Interviewer: The surface this binder covers mixes leucine and methionine side chains with charged groups. It belongs to a bacterial diaminobutyrate--2-oxoglutarate transaminase.

The target sequence is: MAAGLATLRFIKEQELPERARLLGERLQHRLDALADRQDCIGDVRGLGLMVGVEIVDGREQPDRLGHIPASPRLAAQIQQECLKCGLILEVGGRHSSVIRFLPPLIITEEQVDEIIDRFSEAVQAAREALSC

The starting minibinder, 73 residues long, is: GKSYEELYEEIEDKVEEYLDILSPEQKERLAMYYYYAAEEFFEALEEGDEELAVEALEEFLEILEDIIEEALS

How do they meet?

Designer: The binder's first helix lies against target Ala20, Leu47 and Leu105, and its second covers target Met50, Glu90, Arg100 and Leu102. Every structure and effect here is predicted, with no measurement behind it.

Interviewer: Take isoleucine in place of Tyr34, a second-helix residue resting on target Leu102 and Leu105. What does that do to the strength of the complex?

Designer: It is predicted to weaken it. No reliable pose emerges, so I can only suggest that isoleucine lacks the ring's reach.

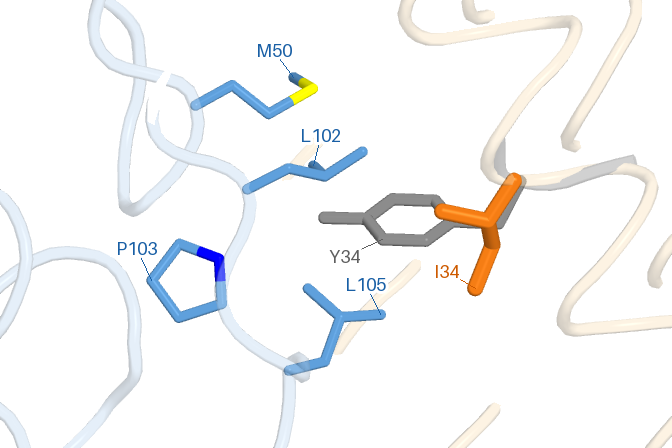
Isoleucine in place of Tyr34, overlaid on the earlier pose near target Leu102 and Leu105, with the old side chain gray, the new orange and target residues blue. Dashes in these pictures mark polar contacts in a single prediction; only those that persist from model to model count as bonds in the text.

Interviewer: Next come phenylalanine in place of Leu19, which has no lasting target contact, and leucine in place of Ala38, which sits against target Met50 and Leu102. Is this a better binder?

Designer: No, a worse one in the predictions, and its placement is uncertain. Leucine may crowd the space alanine fills, but either mutation could be responsible.

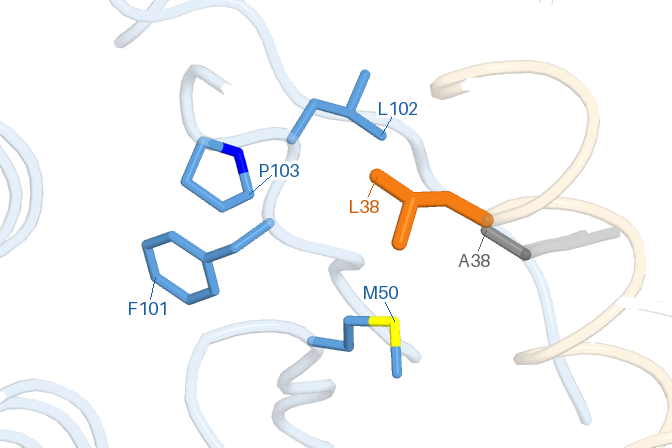
Leucine in place of Ala38, near target Met50 and Leu102.

Interviewer: Rate tryptophan in place of Tyr34, the ring against target Leu102 and Leu105: positive, negative or null for affinity?

Designer: Negative, as modelled, with no dependable pose. Since isoleucine also loses, the site may suit tyrosine's particular shape.

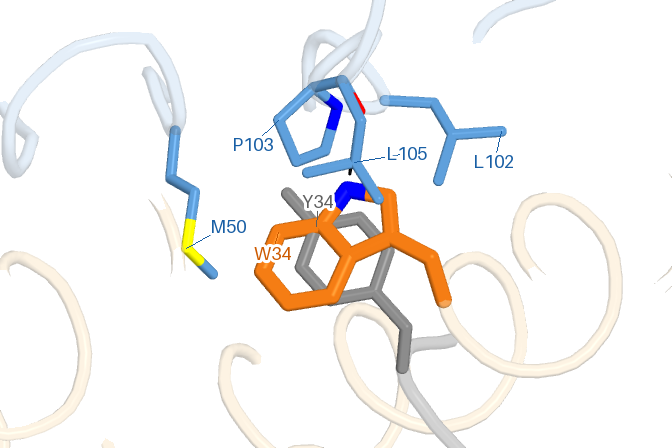
Tryptophan in place of Tyr34, near target Leu102 and Leu105.

Interviewer: On the second helix, consider glutamine in place of Ala31, which has no steady partner, and methionine in place of Phe42, which touches target Met50, Val51 and Arg100. What happens to the complex?

Designer: It is predicted to strengthen, making this candidate the baseline. Binder Gln31 reaches target Pro104, Met42 keeps target Met50 and Val51, and Tyr34 shifts from target Leu102 to Met50. Either the added contact or methionine's flexibility could explain the gain.

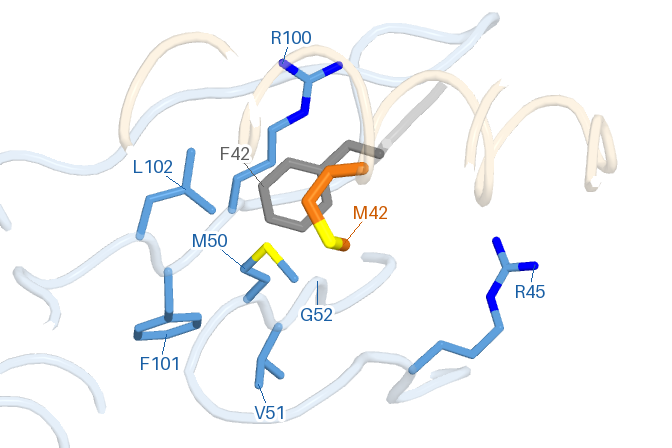
Methionine in place of Phe42, near target Met50, Val51 and Arg100.

Interviewer: Binder Glu12, on the first helix, forms a salt bridge with target Arg19 and hydrogen bonds to the backbone of Ala20 and Arg21. Does leucine in its place make a better binder?

Designer: Yes, by prediction, and it carries forward. Leu12 lies against target Arg21, binder Asp13 pairs with that arginine, and binder Glu16 meets target Pro17. Leucine is probably cheaper to bury than a charge.

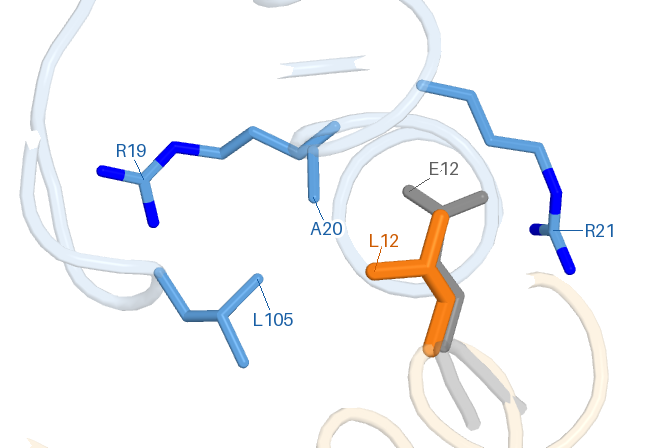
Leucine in place of Glu12, near target Arg19, Ala20 and Arg21.

Interviewer: Rate glutamine in place of Lys27, lysine in place of Tyr36 and asparagine in place of Glu39. The first two positions lack steady contacts, while Glu39 sits near target Glu90.

Designer: Positive for predicted affinity, so all three join the baseline. Asn39 hydrogen bonds to target Arg100 and touches Leu102. Binder Leu12 settles onto target Leu16, Pro17 and Leu105, as it and Asp13 leave target Arg21. Relief of repulsion between the glutamates is plausible, though no candidate isolates it.

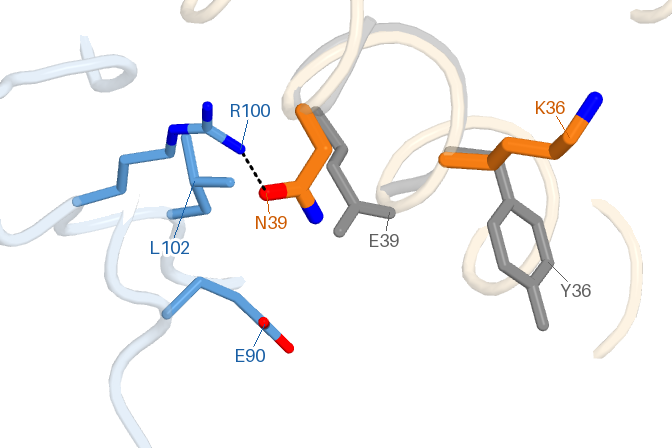
Asparagine in place of Glu39 and lysine in place of Tyr36, with target Glu90, Arg100 and Leu102.

Interviewer: Binder Tyr35 hydrogen bonds to target Glu90, Leu45 grazes target Arg45, and Glu46 engages target Gly93, Val98 and Arg100. What do phenylalanine in place of both Tyr35 and Leu45, and lysine in place of Glu46, do to the complex?

Designer: They are predicted to weaken it greatly. Phe35 stays packed but loses the hydrogen bond, and Phe45 covers target Arg45 and Gly46. Lys46 pairs with target Glu54, giving up the salt bridge to Arg100 and the bond to Gly93's backbone. Those polar losses may outweigh the gains.

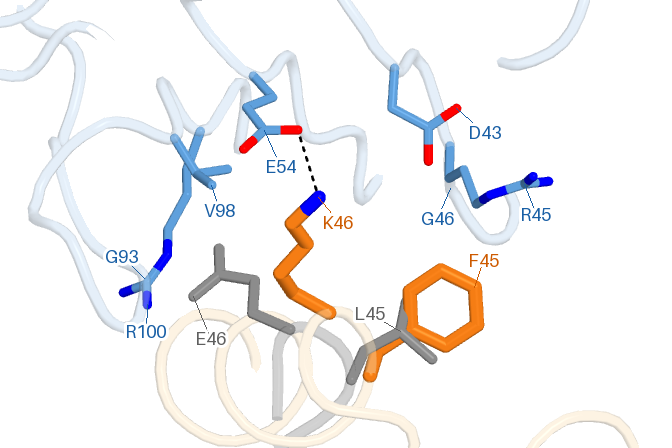
Lysine in place of Glu46 and phenylalanine in place of Leu45, with target Arg45, Glu54 and Arg100.

Interviewer: Now take leucine in place of Ile11, arginine in place of Asp13 and glycine in place of Leu19. Ile11 has no steady partner, Asp13 brushes target Pro17, and Leu19 now touches target Ile106. A better binder?

Designer: Yes, as computed, and it becomes the baseline. Arg13 rests on target Pro17, Leu11 skims target Leu105, and binder Val15 packs there too, while Gly19 makes no lasting contact. The first helix may sit better, but I can't credit any one mutation.

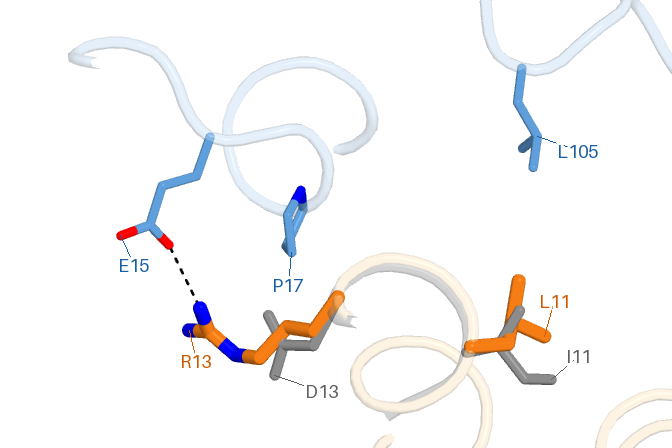
Arginine in place of Asp13 and leucine in place of Ile11, with target Pro17 and Leu105.

Interviewer: How would you rate valine in place of Tyr35, which bonds to target Glu90 and leans on Leu102?

Designer: Negative, in the predictions. Valine hardly reaches target Leu102, and binder Asn39 loses its contact there. Valine seems too short, and it has no hydroxyl for target Glu90.

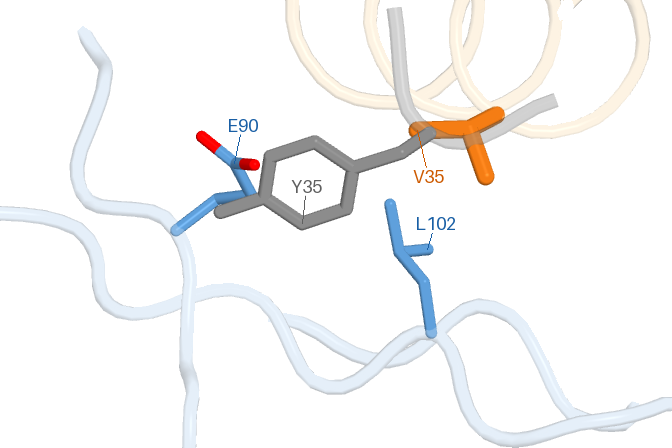
Valine in place of Tyr35, near target Glu90 and Leu102.

Interviewer: Pair that same mutation with asparagine in place of Tyr34, which currently rests on target Leu105. What happens to the complex?

Designer: Its computed strength falls sharply. Asn34 still touches target Leu105, but the binder's first helix loses contacts with target Leu16 and Ala20. The drop exceeds that for valine alone, suggesting that the ring at 34 matters too.

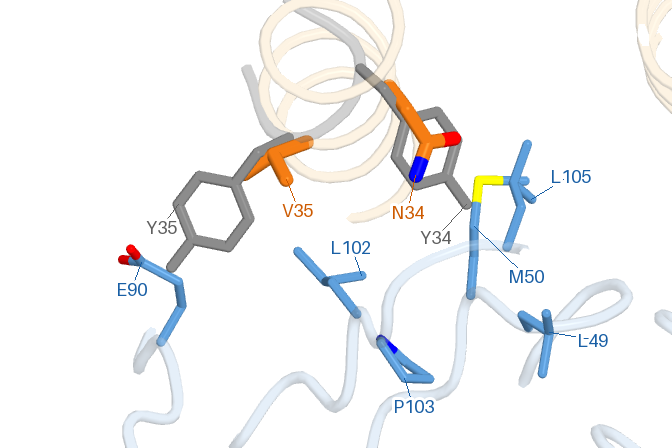
Asparagine in place of Tyr34 and valine in place of Tyr35, with target Glu90, Leu102 and Leu105.

Interviewer: Binder Tyr8 contacts target Leu47, Gly48 and Met50 and bonds to Leu49's backbone. Binder Leu12 touches target Leu16, Pro17, Ala20 and Leu105, and binder Arg13 shares that proline. Do serine in place of Tyr8, alanine in place of Leu12 and glutamate in place of Arg13 improve the binder?

Designer: No, it is predicted to be far worse, with no trustworthy pose. Shrinking two well-packed side chains probably removes much of the first helix's grip.

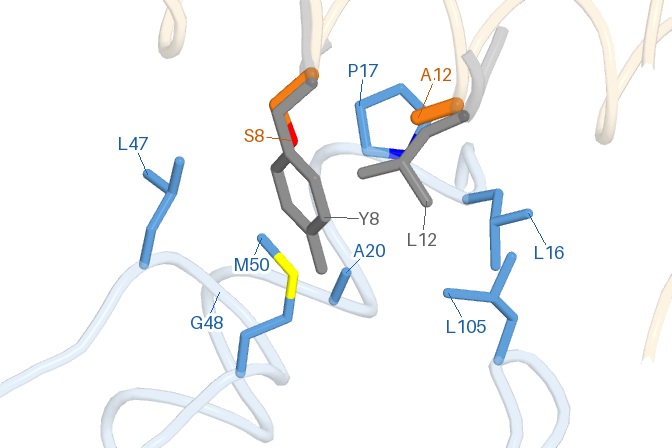
Serine in place of Tyr8 and alanine in place of Leu12, overlaid on the earlier pose near target Leu16, Leu47 and Met50.

Interviewer: Rate lysine in place of Asp20, which just reaches target Lys12, with valine in place of Phe41, which covers target Leu47 and Met50.

Designer: Strongly negative for expected affinity. Lys20 finds no steady partner, and Val41 retains only target Met50. Lost nonpolar coverage is a likely cause, though the charge reversal may contribute.

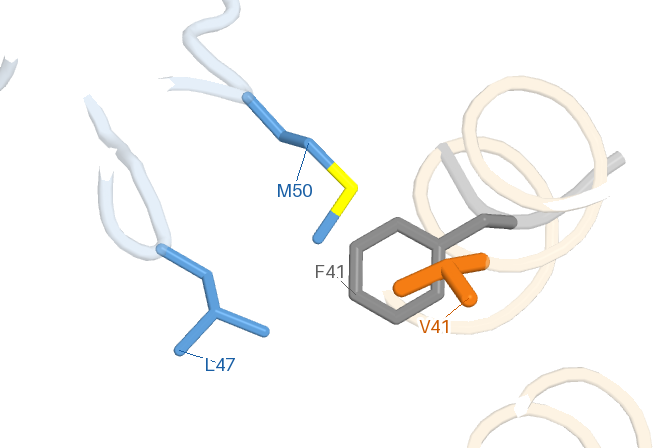
Valine in place of Phe41, near target Leu47 and Met50.

Interviewer: What does methionine in place of Leu12 do alone, where leucine nestles among target Leu16, Pro17, Ala20 and Leu105?

Designer: It greatly weakens the modelled complex. Of those partners, only Ala20 and Leu105 remain. Leucine's branched shape appears to matter beyond its being nonpolar.

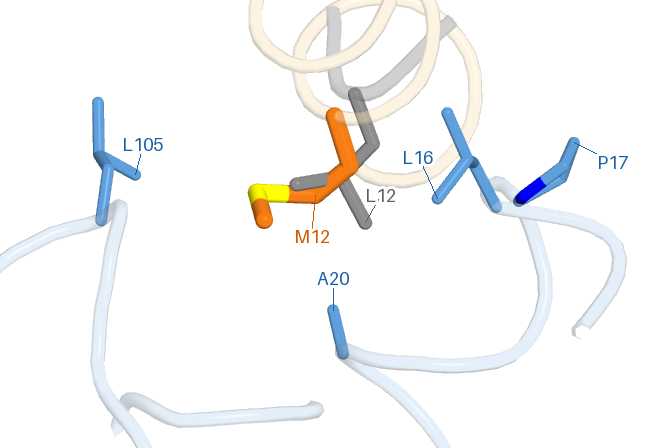
Methionine in place of Leu12, among target Leu16, Pro17, Ala20 and Leu105.

Interviewer: Consider tryptophan in place of Tyr4, which lies on target Leu47, and valine in place of Glu46, which bonds to target Gly93 and Arg100. Is the binder better?

Designer: No, much worse by prediction. Trp4 keeps target Leu47, but Val46 touches only target Val98. Binder Glu43 picks up target Arg100, while packing thins elsewhere. I suspect the loss of Glu46, although it is never changed alone.

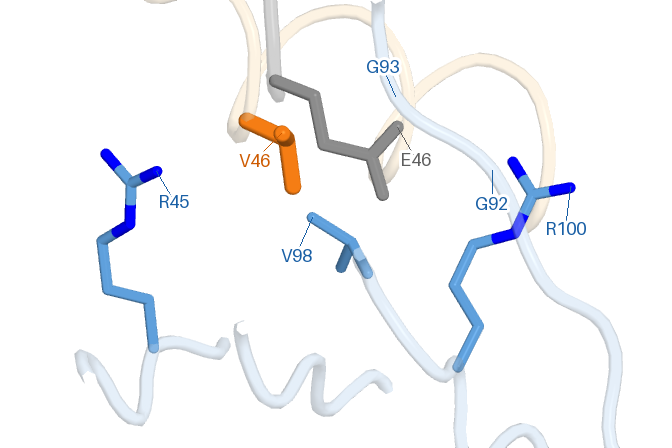
Valine in place of Glu46, near target Gly93, Val98 and Arg100.

Interviewer: Rate alanine in place of Met42, now against target Met50, Val51 and Arg100, with valine in place of Glu43, which grazes that arginine.

Designer: Heavily negative, as computed. The pose is too uncertain to explain it, though alanine may leave a gap.

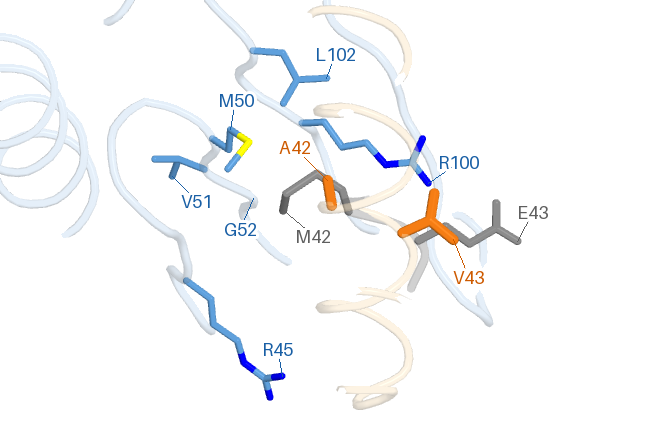
Alanine in place of Met42 and valine in place of Glu43, with target Met50, Val51 and Arg100.

Interviewer: Take histidine in place of Tyr8, which spans target Leu47 to Met50, and phenylalanine in place of Leu12, beside target Leu16 and Pro17. What do they do to the complex?

Designer: They are predicted to weaken it severely. His8 keeps only target Leu47, losing the backbone bond, and Phe12 keeps only target Ala20 and Leu105. Either ring may fit poorly.

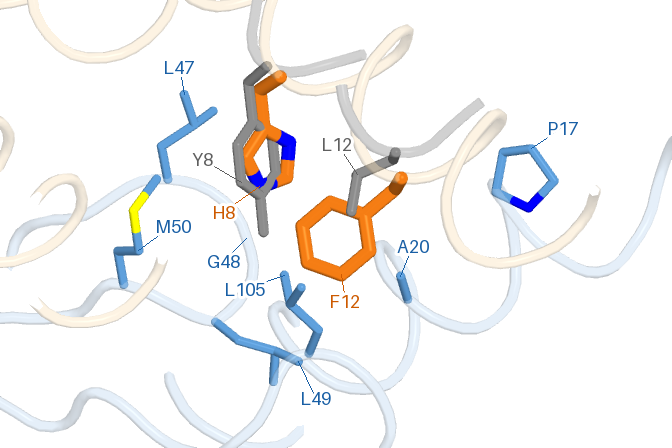
Histidine in place of Tyr8 and phenylalanine in place of Leu12, with target Ala20, Leu47 and Leu105.

Interviewer: Which candidate is best overall?

Designer: The one carrying Leu11, Leu12, Arg13, Gly19, Gln27, Gln31, Lys36, Asn39 and Met42. It is predicted to be far better than the start, with a confidently modelled interface.

Its sequence is: GKSYEELYEELLRKVEEYGDILSPEQQERLQMYYYKAANEFMEALEEGDEELAVEALEEFLEILEDIIEEALS

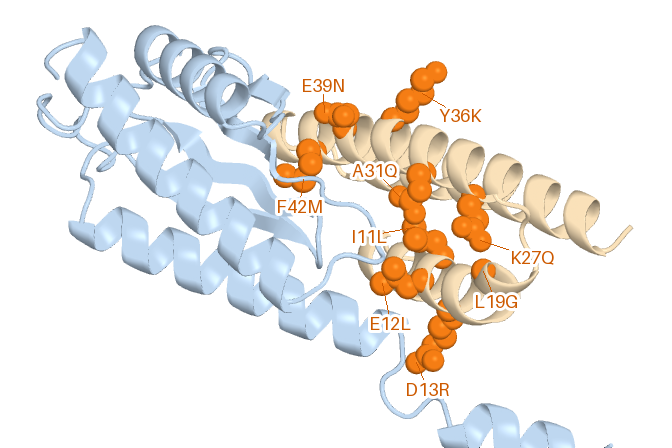
The final complex, with the target pale blue, the binder pale orange and side chains that differ from the start as orange spheres.

Interviewer: So what does this target want from a binder?

Designer: The predictions favor aromatic Tyr8 and Phe41 over target Leu47 and Met50, Tyr34 on target Leu105, and branched Leu12 beside target Leu16 and Pro17. Small Ala38 and flexible Met42 appear to suit target Met50. For polar contacts, they favor Tyr35 bonding to target Glu90, with neutral Asn39 and acidic Glu46 engaging target Arg100.

They argue against shrinking the large packing residues, enlarging positions 12, 34 or 38, or putting an acid beside target Glu90. The evidence is most direct at binder positions 12, 34 and 35, since the rest comes from combined mutations.